User: The target is the addiction module toxin RelE from Desulfosporosinus.

Target sequence: MNIVPTNTFDQDVRDYIRKKKYRHIEDDLYDDIFKCLINDILIGDEIKGLNLSQSEHVYPARAKHTSVNVGKTNGFRLIYLYSESLSKIYLLTVYSKKDHETISKAEIKRIIKTYL

Starting minibinder: NNSRYRRRKYRRILRMFRRMRRSGNEEQYYFDLMWLIWLARIVLLDIDNDDEDDDDDDDDEDEEEDEELKKKLKKLLKEMQAIYEELAERRNQ

Here is the predicted structure of the unmutated complex.
């Protein structure tokens, strides 16, 4: 299963490194999320109500936030889309609970339209 | 100044890539490449956006080092992506 980081996701990570100095974000996401996804383990509780096809599912993955010394509950959220028909996982966006309200379904849909 | 951070990341990526190539383990090689490609892309994004965020321009030596680093990183990324695409194609067949 191919993991596809989107430009929105990459820019989110870069902004956290550059602007907030969260220089552990790459390792935090690798340790808690990427390791699972590369082994086809879909983590998180599916986000419903996005009007997607039956082959498309969106999940919120959680990672610790080492730079501010918090665990998964208050750390990073990575929103990803699994497409069963394409056998791909799209990394849509990531945000820090410390710095951002929970992303809206409308924003998730907007990101999906940009890449799918 | 992010110049030191960027050079440390480049050296880490290069070291991991060289270790991975010596290992010969195709399965690990594929997943490790995916991660390394992403790390390289993030460093390139940080370099490309630096001109937009700086307060005032800093040391000229840092700018020259960043341009050289950008060239090295793009070359490394191109090599890694070529190998990754070959491996991904074989795994999807």
């Amino acid at each position: 299963m191919n993991i596809v980081p989107t430009n929105t996701f990459d820019q989110d990570v870069r902004d956290y490194i550059r602007k907030k100095k969260y220089r552990h974000i790459e390792d935090d996401l690798y340790d808690d999320i990427f390791k699972c996804l590369i082994n086809d383990i879909l983590i998180g509780d599916e986000i419903k109500g996005l009007n997607l096809s039956q082959s498309e599912h969106v999940y919120p993955a959680r990672a610790k936030h080492t730079s501010v010394n918090v665990g998964k509950t208050n750390g990073f959220r990575l929103i990803y889309l699994y497409s069963e028909s394409l056998s791909k996982i799209y990394l849509l966006t990531v945000y820090s609970k410390k710095d951002h309200e929970t992303i809206s379904k409308a924003e998730i849909k907007r990101i999906i339209k940009t890449y799918l | 100044n992010n110049s030191r951070y960027r050079r440390r990341k480049y050296r880490r990526i290069l070291r991991m890539f060289r270790r991975m190539r010596r290992s010969g383990n195709e399965e690990q090689y594929y997943f490790d490449l995916m991660w390394l490609i992403w790390l390289a892309r993030i460093v390139l994004l940080d370099i490309d956006n630096d001109d937009e965020d700086d307060d005032d321009d800093d040391d000229d030596e840092d700018e020259e080092e960043d341009e050289e680093l950008k060239k090295k990183l793009k070359k490394l990324l191109k090599e890694m992506q070529a190998i990754y695409e070959e491996l991904a194609e074989r795994r999807n067949q």

Advisor: Every structure and binding outcome here is a computed prediction, and none is measured.

User: Is binding tighter or looser after I42T, L45V, D53T and D54E?

Advisor: Much looser, by prediction. In the binder's second helix, Ile42 rests on target Asp10 and Val13, and Leu45 on target Asp10 and Arg14. Their smaller replacements keep little beyond the Arg14 contact. In the following loop, D53T removes salt bridges to target Arg14 and Arg18, while D54E gains nothing. Lost packing and lost charge pairing probably both matter. The starting design remains the reference.

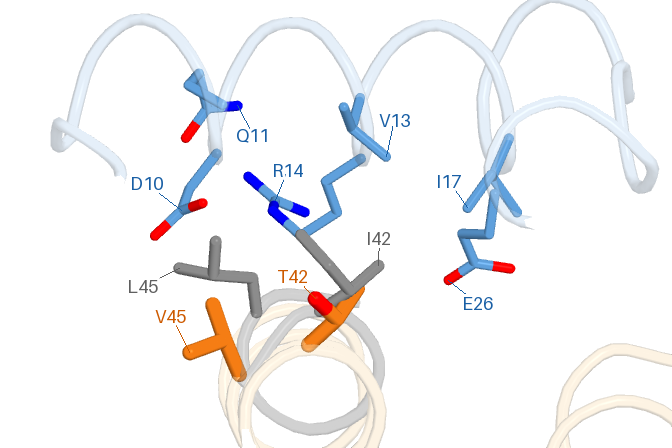
I42T and L45V near target Asp10, Val13 and Arg14, with old side chains gray, new ones orange and target residues blue. Throughout, dashed lines are the polar contacts of just the one model drawn; the text goes by what most predictions agree on, which may be fewer bonds.

User: Do Y5W and I42V make the binder less effective?

Advisor: Yes, far less effective in the predictions. In the first helix, Trp5 still lies against target Ile17 and Arg23, but lacks the hydroxyl with which Tyr5 hydrogen-bonds to target Glu26. Binder Val42, one carbon shorter than isoleucine, loses target Asp10 and only grazes Val13. Either substitution could be responsible.

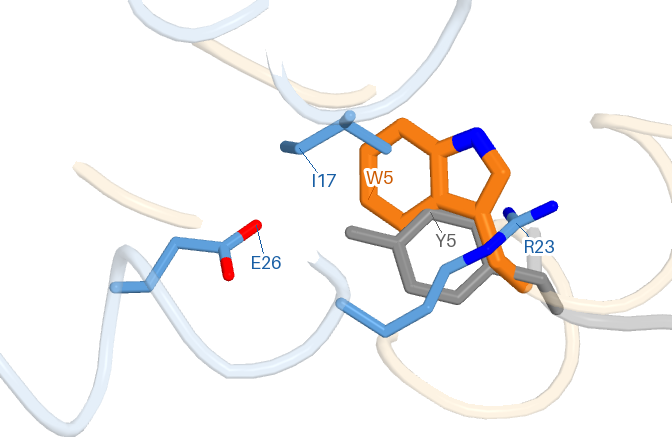
Y5W beside target Ile17, Arg23 and Glu26.

User: Are K9R, W35Y, W38F and I42V harmful or helpful to the complex?

Advisor: They are predicted to be harmful. Binder Arg9 preserves the salt bridge to target Glu26. In the second helix, Tyr35 keeps target Tyr30 and hydrogen-bonds to Asp27, but leaves Glu26 and Phe34. Binder Phe38 has no ring NH, so the tryptophan's hydrogen bond to target Asp10 disappears, along with its Pro5 contact. Binder Val42 also leaves Asp10.

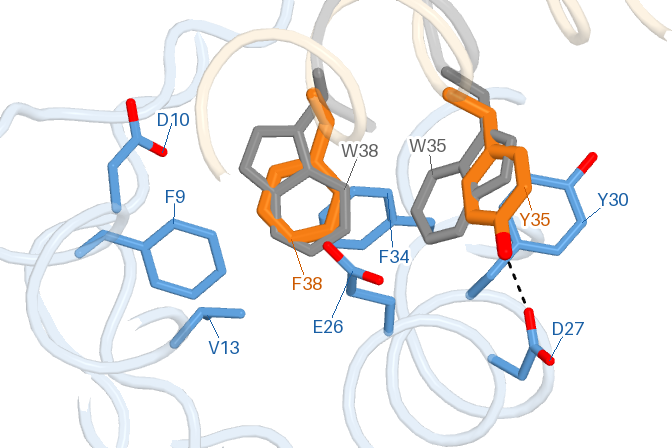
W38F and W35Y among target Phe9, Asp10, Glu26, Tyr30 and Phe34.

User: With N2R, L45F, D46E and D50M, would binding suffer?

Advisor: Yes, predicted binding suffers, and the binder shifts on the target. Near the binder's N terminus, Arg2 replaces a hydrogen bond to target Arg23 with a meeting of positive charges. Binder Glu46 sits near the likewise negative target Glu26. The salt bridges from positions 46 and 50 to target Arg14 and Arg18 vanish, and binder Phe45 loses target Asp10. Poorer charge matching is a plausible cause.

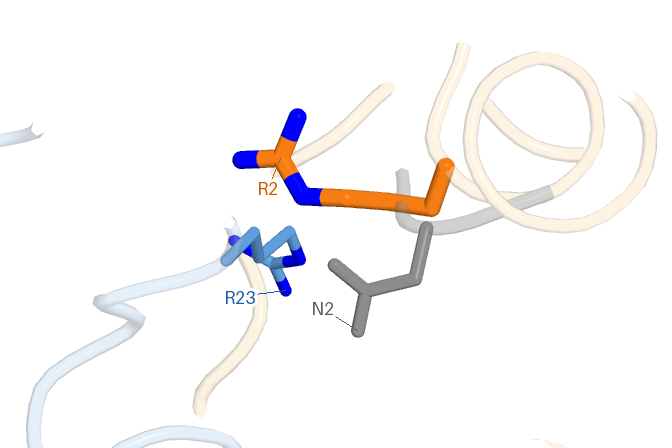
N2R beside target Arg23, with the reference overlaid on the mutant's pose.

User: Tighter or looser after W35V, R41E and D53E?

Advisor: Far looser in the model, which finds no reliable placement for this mutant. In the reference, Trp35 covers target Glu26, Tyr30 and Phe34, a surface valine is probably too small to span. Binder Arg41 only brushes target Pro5, while Asp53 pairs with target Arg14 and Arg18. Their shares of the loss cannot be separated.

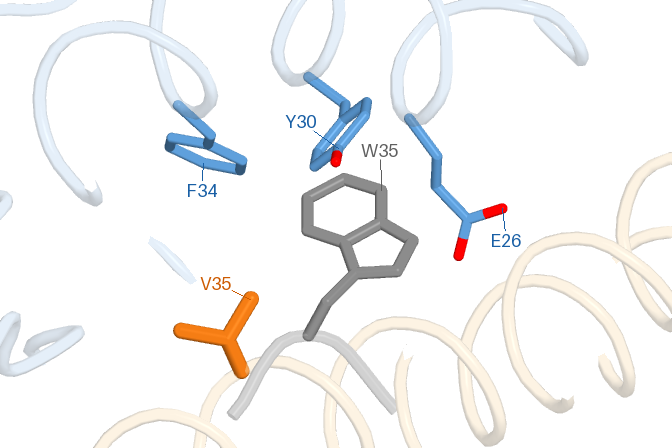
W35V by target Glu26, Tyr30 and Phe34.

User: Do R41Q, I42L and N49W leave the binder less effective?

Advisor: Yes, it is predicted to be less effective. Binder Leu42 touches target Asp10 and Arg14 but misses Val13, so branching may matter even at equal size. Further along the helix, Trp49 leans on target Arg18, giving up Asn49's packing and backbone hydrogen bond with target Arg14. Binder Gln41 makes no lasting contact.

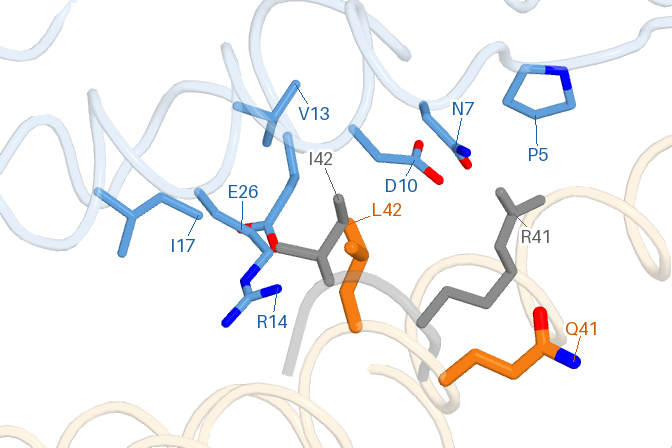
I42L and R41Q near target Pro5, Asp10, Val13 and Arg14.

User: Do W38Y and R41Y harm or help the complex?

Advisor: They harm it, according to the prediction. Binder Tyr38 retains the hydrogen bond to target Asp10 and the packing on Pro5 and Phe9, but no longer reaches Val13 or Glu26. Binder Tyr41 only skims Asp10, and neighboring Ile42 and Leu45 lose packing too. This suggests that tryptophan's breadth matters beyond its hydrogen bond.

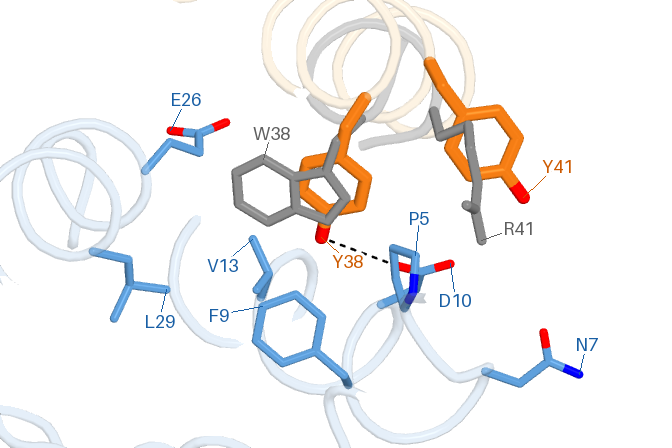
W38Y and R41Y near target Pro5, Phe9, Asp10, Val13 and Glu26.

User: Would binding suffer with Y5V, F31I, W35A and I42K?

Advisor: Yes, severely, by prediction, and no convincing complex forms. Three aromatic binder residues go at once: Tyr5 from target Ile17 and Arg23, Phe31 from target Ile38, and Trp35 from target Tyr30 and Phe34. I42K also puts a charge where isoleucine meets the nonpolar target Val13. Together they likely strip away too much hydrophobic contact.

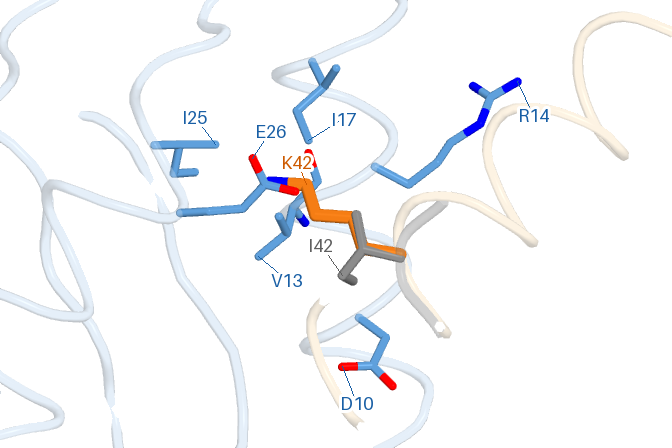
I42K near target Asp10, Val13 and Arg14, overlaid on the reference pose.

User: Do R41L, I42F and D53E tighten or loosen binding?

Advisor: They loosen predicted binding. Binder Phe42 reaches target Val13, Arg14 and Ile17 but leaves Asp10, and Leu45, one helical turn away, loses its packing on the target. The larger ring may displace its neighbor. Binder Glu53 keeps the salt bridge to target Arg18 but not Arg14, and Leu41 finds no steady partner.

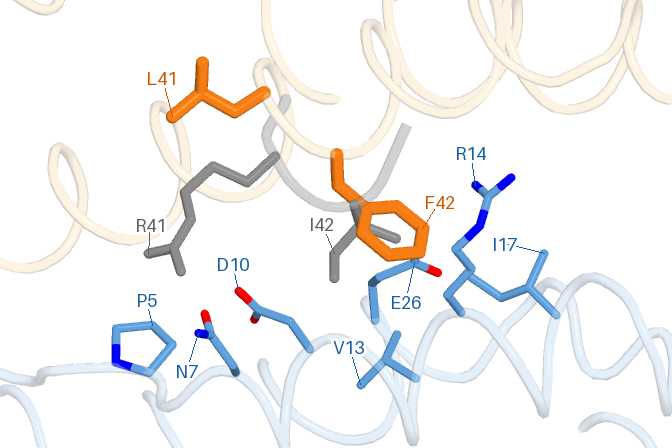
I42F and R41L near target Asp10, Val13, Arg14 and Ile17.

User: Do L45K and D50E render the binder less effective?

Advisor: No, it is predicted to be more effective, and this mutant becomes the reference. The local contacts do not explain why: binder Lys45 lies against target Arg14 despite their like charges, and Glu50 loses the salt bridge to target Arg18. The benefit may arise elsewhere, since binder Lys9 gains a salt bridge to target Asp27, while Tyr5 and Ile42 add packing on target Glu26 and Arg14, respectively.

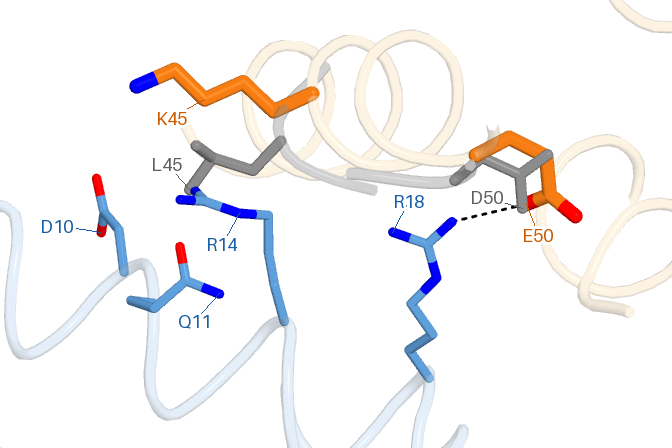
L45K and D50E near target Asp10, Arg14 and Arg18.

User: Are K9Q, W38F and E50D harmful or helpful?

Advisor: Very harmful, the model indicates. Binder Lys9 pairs with both target Glu26 and Asp27, whereas neutral Gln9 offers only a hydrogen bond to Glu26. Binder Phe38 keeps target Pro5 and Phe9 but loses Asp10, Val13 and Glu26, and Asp50 has no steady contact. The first two substitutions seem the likelier causes, since aspartate at 50 is already tolerated in the starting design.

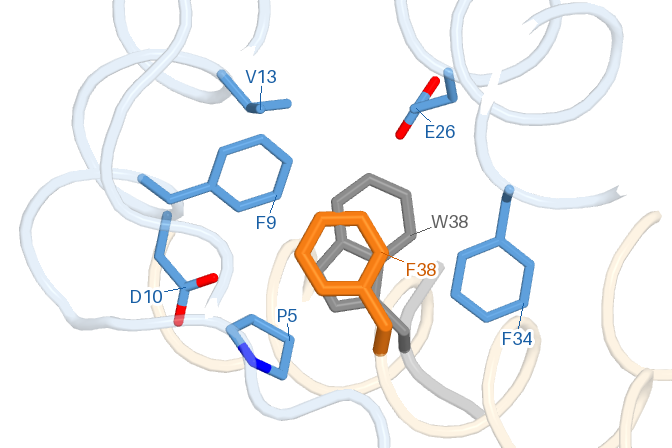
W38F among target Pro5, Phe9, Asp10, Val13 and Glu26.

User: If Y5L, M34K, I42Y and N49V are made, does binding suffer?

Advisor: Yes, predicted binding falls sharply, with no dependable pose. The binder loses the Tyr5 ring from target Ile17, Arg23 and Glu26, and tyrosine may be too bulky where Ile42 meets target Asp10 and Arg14. In the reference, Met34 just grazes target Ile3 and Asn49 has a backbone hydrogen bond with target Arg18. No single cause can be identified.

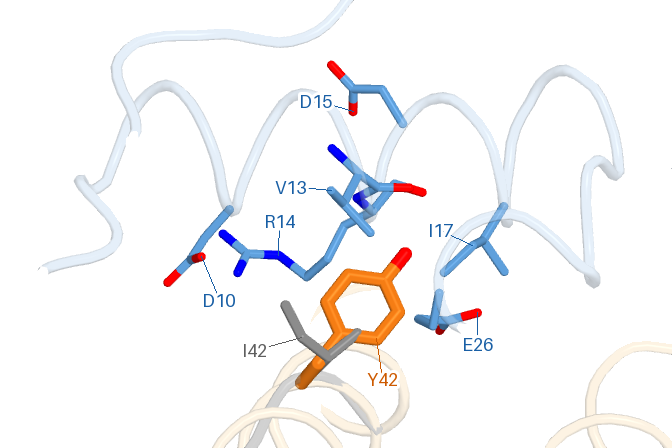
I42Y near target Asp10, Val13 and Arg14, overlaid on the reference pose.

User: Tighter or looser with W35F, K45L and N49Q?

Advisor: Tighter, as modelled, so this mutant is the new reference. Binder Phe35 covers target Glu26, Tyr30 and Phe34 just as tryptophan does. Restoring Leu45 removes the like charge beside target Arg14 and recovers packing on Asp10. The longer binder Gln49 hydrogen-bonds to target Gln11 and Arg14. Any of these may contribute, and the gain comes even though binder Tyr5 loses its hydrogen bond to target Glu26.

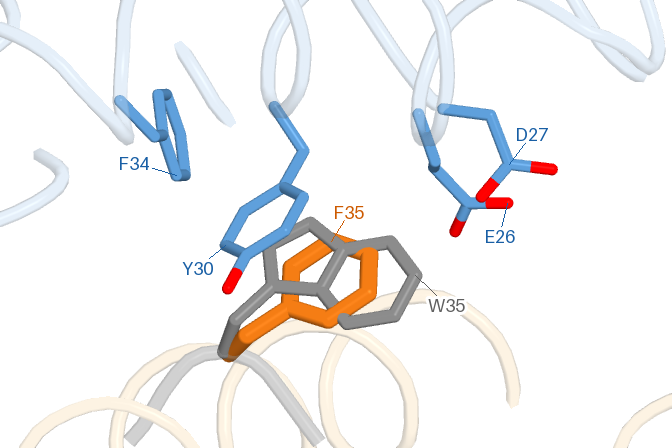
W35F against target Glu26, Tyr30 and Phe34.

User: Is the binder less effective with N1Q, R6H, I42K and L45F?

Advisor: Yes, much less effective by prediction, and its position on the target becomes uncertain. In the reference, Asn1 hardly reaches target Arg23, and Arg6 sits near the like-charged target Arg18, so neither looks valuable. More probably, lysine and phenylalanine fit poorly where binder Ile42 and Leu45 cover target Asp10, Val13 and Arg14.

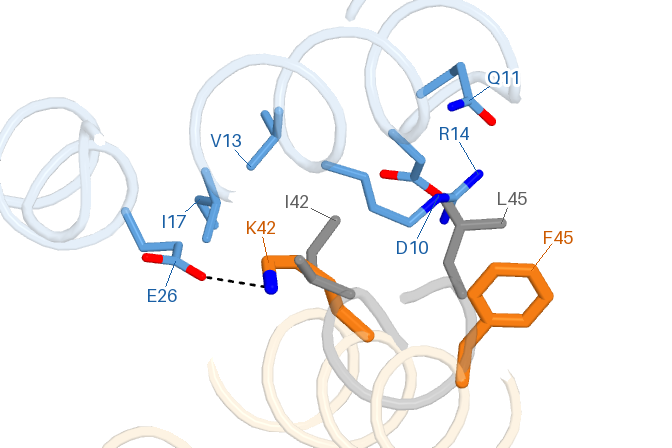
I42K and L45F near target Asp10, Val13 and Arg14.

User: Do W38F, D46G and A88E harm or help the complex?

Advisor: They do heavy predicted harm, leaving no trustworthy pose. W38F shrinks the binder's most extensively packed ring and removes its hydrogen-bond donor for target Asp10. D46G eliminates salt bridges to target Arg14 and Arg18, and glycine may also destabilize the helix. Binder Ala88, in the third helix, is outside the interface.

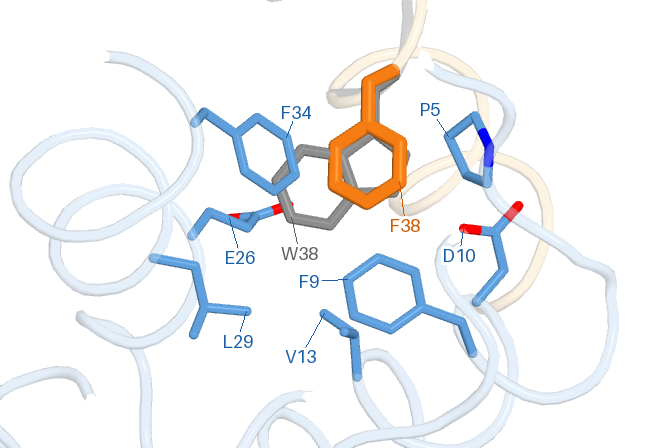
W38F near target Phe9, Asp10, Val13 and Phe34, overlaid on the reference pose.

User: Would R12T, F31W, W38Q and D53Y make binding suffer?

Advisor: Yes, greatly, in a prediction where the binder docks differently. Its new Trp31 takes over the site Trp38 holds in the reference, on target Pro5, Phe9, Val13, Glu26 and Phe34, including the hydrogen bond to Asp10. Binder Gln38 moves to target Tyr30, and Thr12 and Tyr53 lose the salt bridges to target Asp27 and Arg14. The site apparently attracts tryptophan, but filling it from another position does not rescue this mutant.

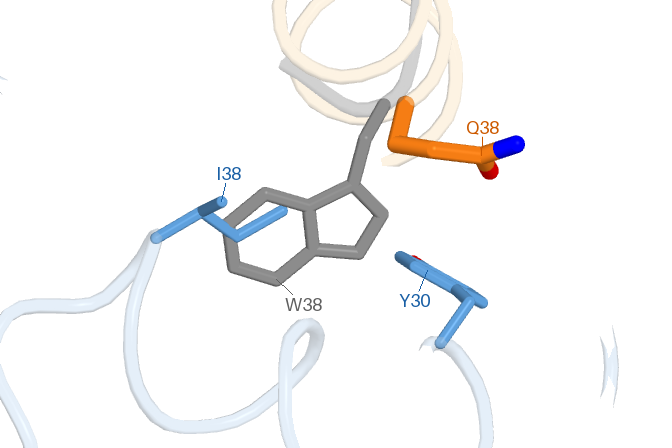
W38Q with target Tyr30 and Ile38, the reference overlaid on the mutant's pose.

User: Is binding tighter or looser after R12N, D32M and D54W?

Advisor: Looser, in the prediction. In the first helix, Asn12 cannot replace Arg12's salt bridge to target Asp27. Binder Met32 only brushes target Tyr30, as aspartate does, and Trp54 stays clear of the target. Other contacts are reshuffled, but the missing charge pair is the most direct candidate.

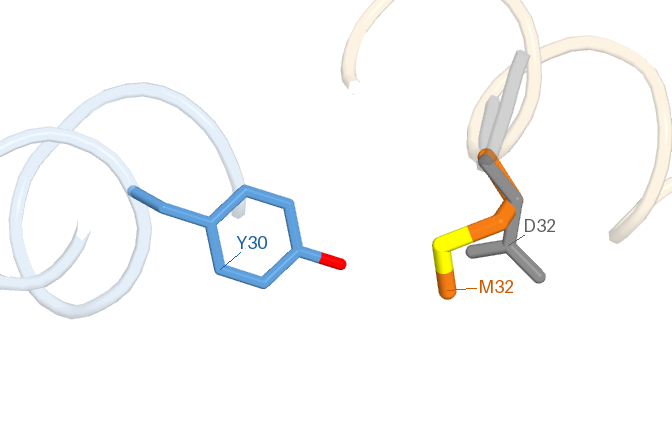
D32M beside target Tyr30.

User: Do Y29L, F31K, M34Q and M80A make the binder less effective?

Advisor: No, they make it more effective in the model, and this mutant becomes the reference. Early in the second helix, Lys31 keeps phenylalanine's contact with target Ile38 and adds packing and a hydrogen bond with Asn39. Binder Gln34 trades methionine's contacts with target Phe34 and Ile38 for packing on Ile3 and a hydrogen bond to its backbone. Long polar side chains seem to suit this edge, where they can do both jobs. Binder Leu29 and Ala80 make no stable target contact, though indirect effects are possible.

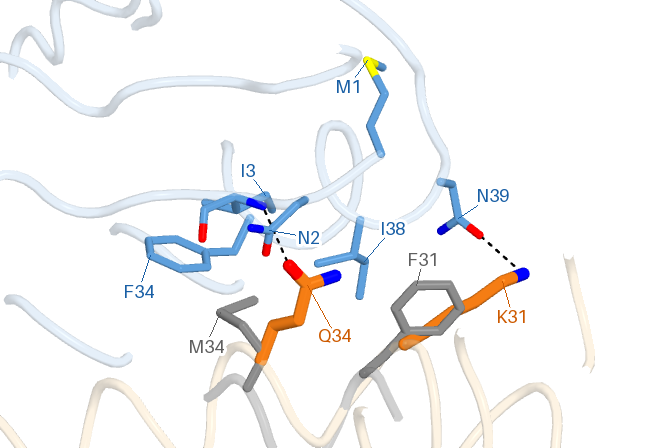
M34Q and F31K near target Ile3, Phe34, Ile38 and Asn39.

User: Are Y5Q, K31R, W38E and L45H harmful or helpful?

Advisor: They are predicted to be very harmful, and no credible pose emerges. W38E would put a negative charge into a largely nonpolar site flanked by target Asp10 and Glu26, which is probably costly. Y5Q and L45H replace residues that lie against target Ile17 and Arg14 with more polar ones. The effect of K31R alone is unknown.

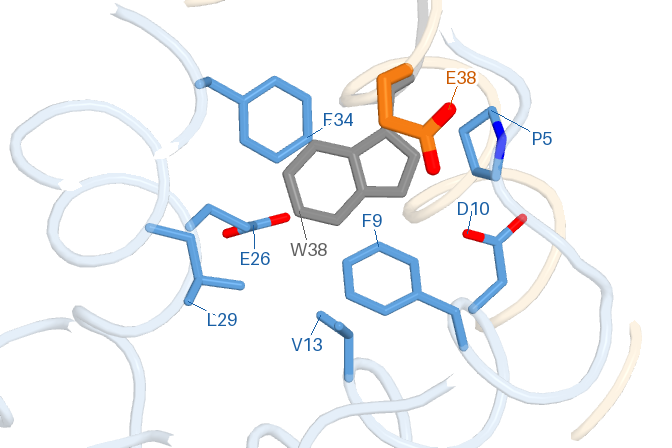
W38E near target Phe9, Asp10, Val13 and Glu26, overlaid on the reference pose.

User: Which design is best overall, and what does this target want from a binder?

Advisor: The best carries Y29L, F31K, M34Q, W35F, N49Q, D50E and M80A. It is predicted to bind far better than the starting design, with a confidently modelled interface.

Final sequence: NNSRYRRRKYRRILRMFRRMRRSGNEEQLYKDLQFLIWLARIVLLDIDQEDEDDDDDDDDEDEEEDEELKKKLKKLLKEAQAIYEELAERRNQ

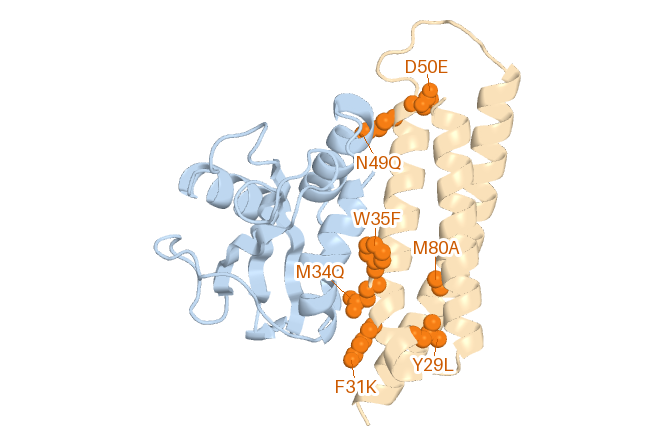
The whole final complex, with the target pale blue, the binder pale orange and side chains that differ from the start as orange spheres.

Because substitutions come in groups, each positional preference is an inference. The predictions favor a hydrophobic core along the binder's second helix. Trp38 anchors it, covering target Pro5, Phe9, Val13, Glu26 and Phe34 while hydrogen-bonding to Asp10. Position 35 suits phenylalanine or tryptophan against target Tyr30 and Phe34, and position 42 suits isoleucine against target Asp10 and Val13. Binder Leu45 extends this surface, although lysine is tolerated there. From the first helix, Tyr5 covers target Ile17 and Arg23.

Around the core, the predictions favor complementary charges: binder Lys9 and Arg12 facing target Glu26 and Asp27, and binder Asp46 and Glu50 facing target Arg14 and Arg18. At the edges they favor long hydrogen-bonding side chains, with binder Lys31 reaching target Asn39, Gln34 the backbone of target Ile3, and Gln49 target Gln11 and Arg14.

They argue against small side chains at binder position 35, against removing the salt bridges at 9, 12 and 46, and against replacing Tyr5, Trp38 or Ile42, where every mutant tried has weaker predicted binding, even with chemically similar replacements.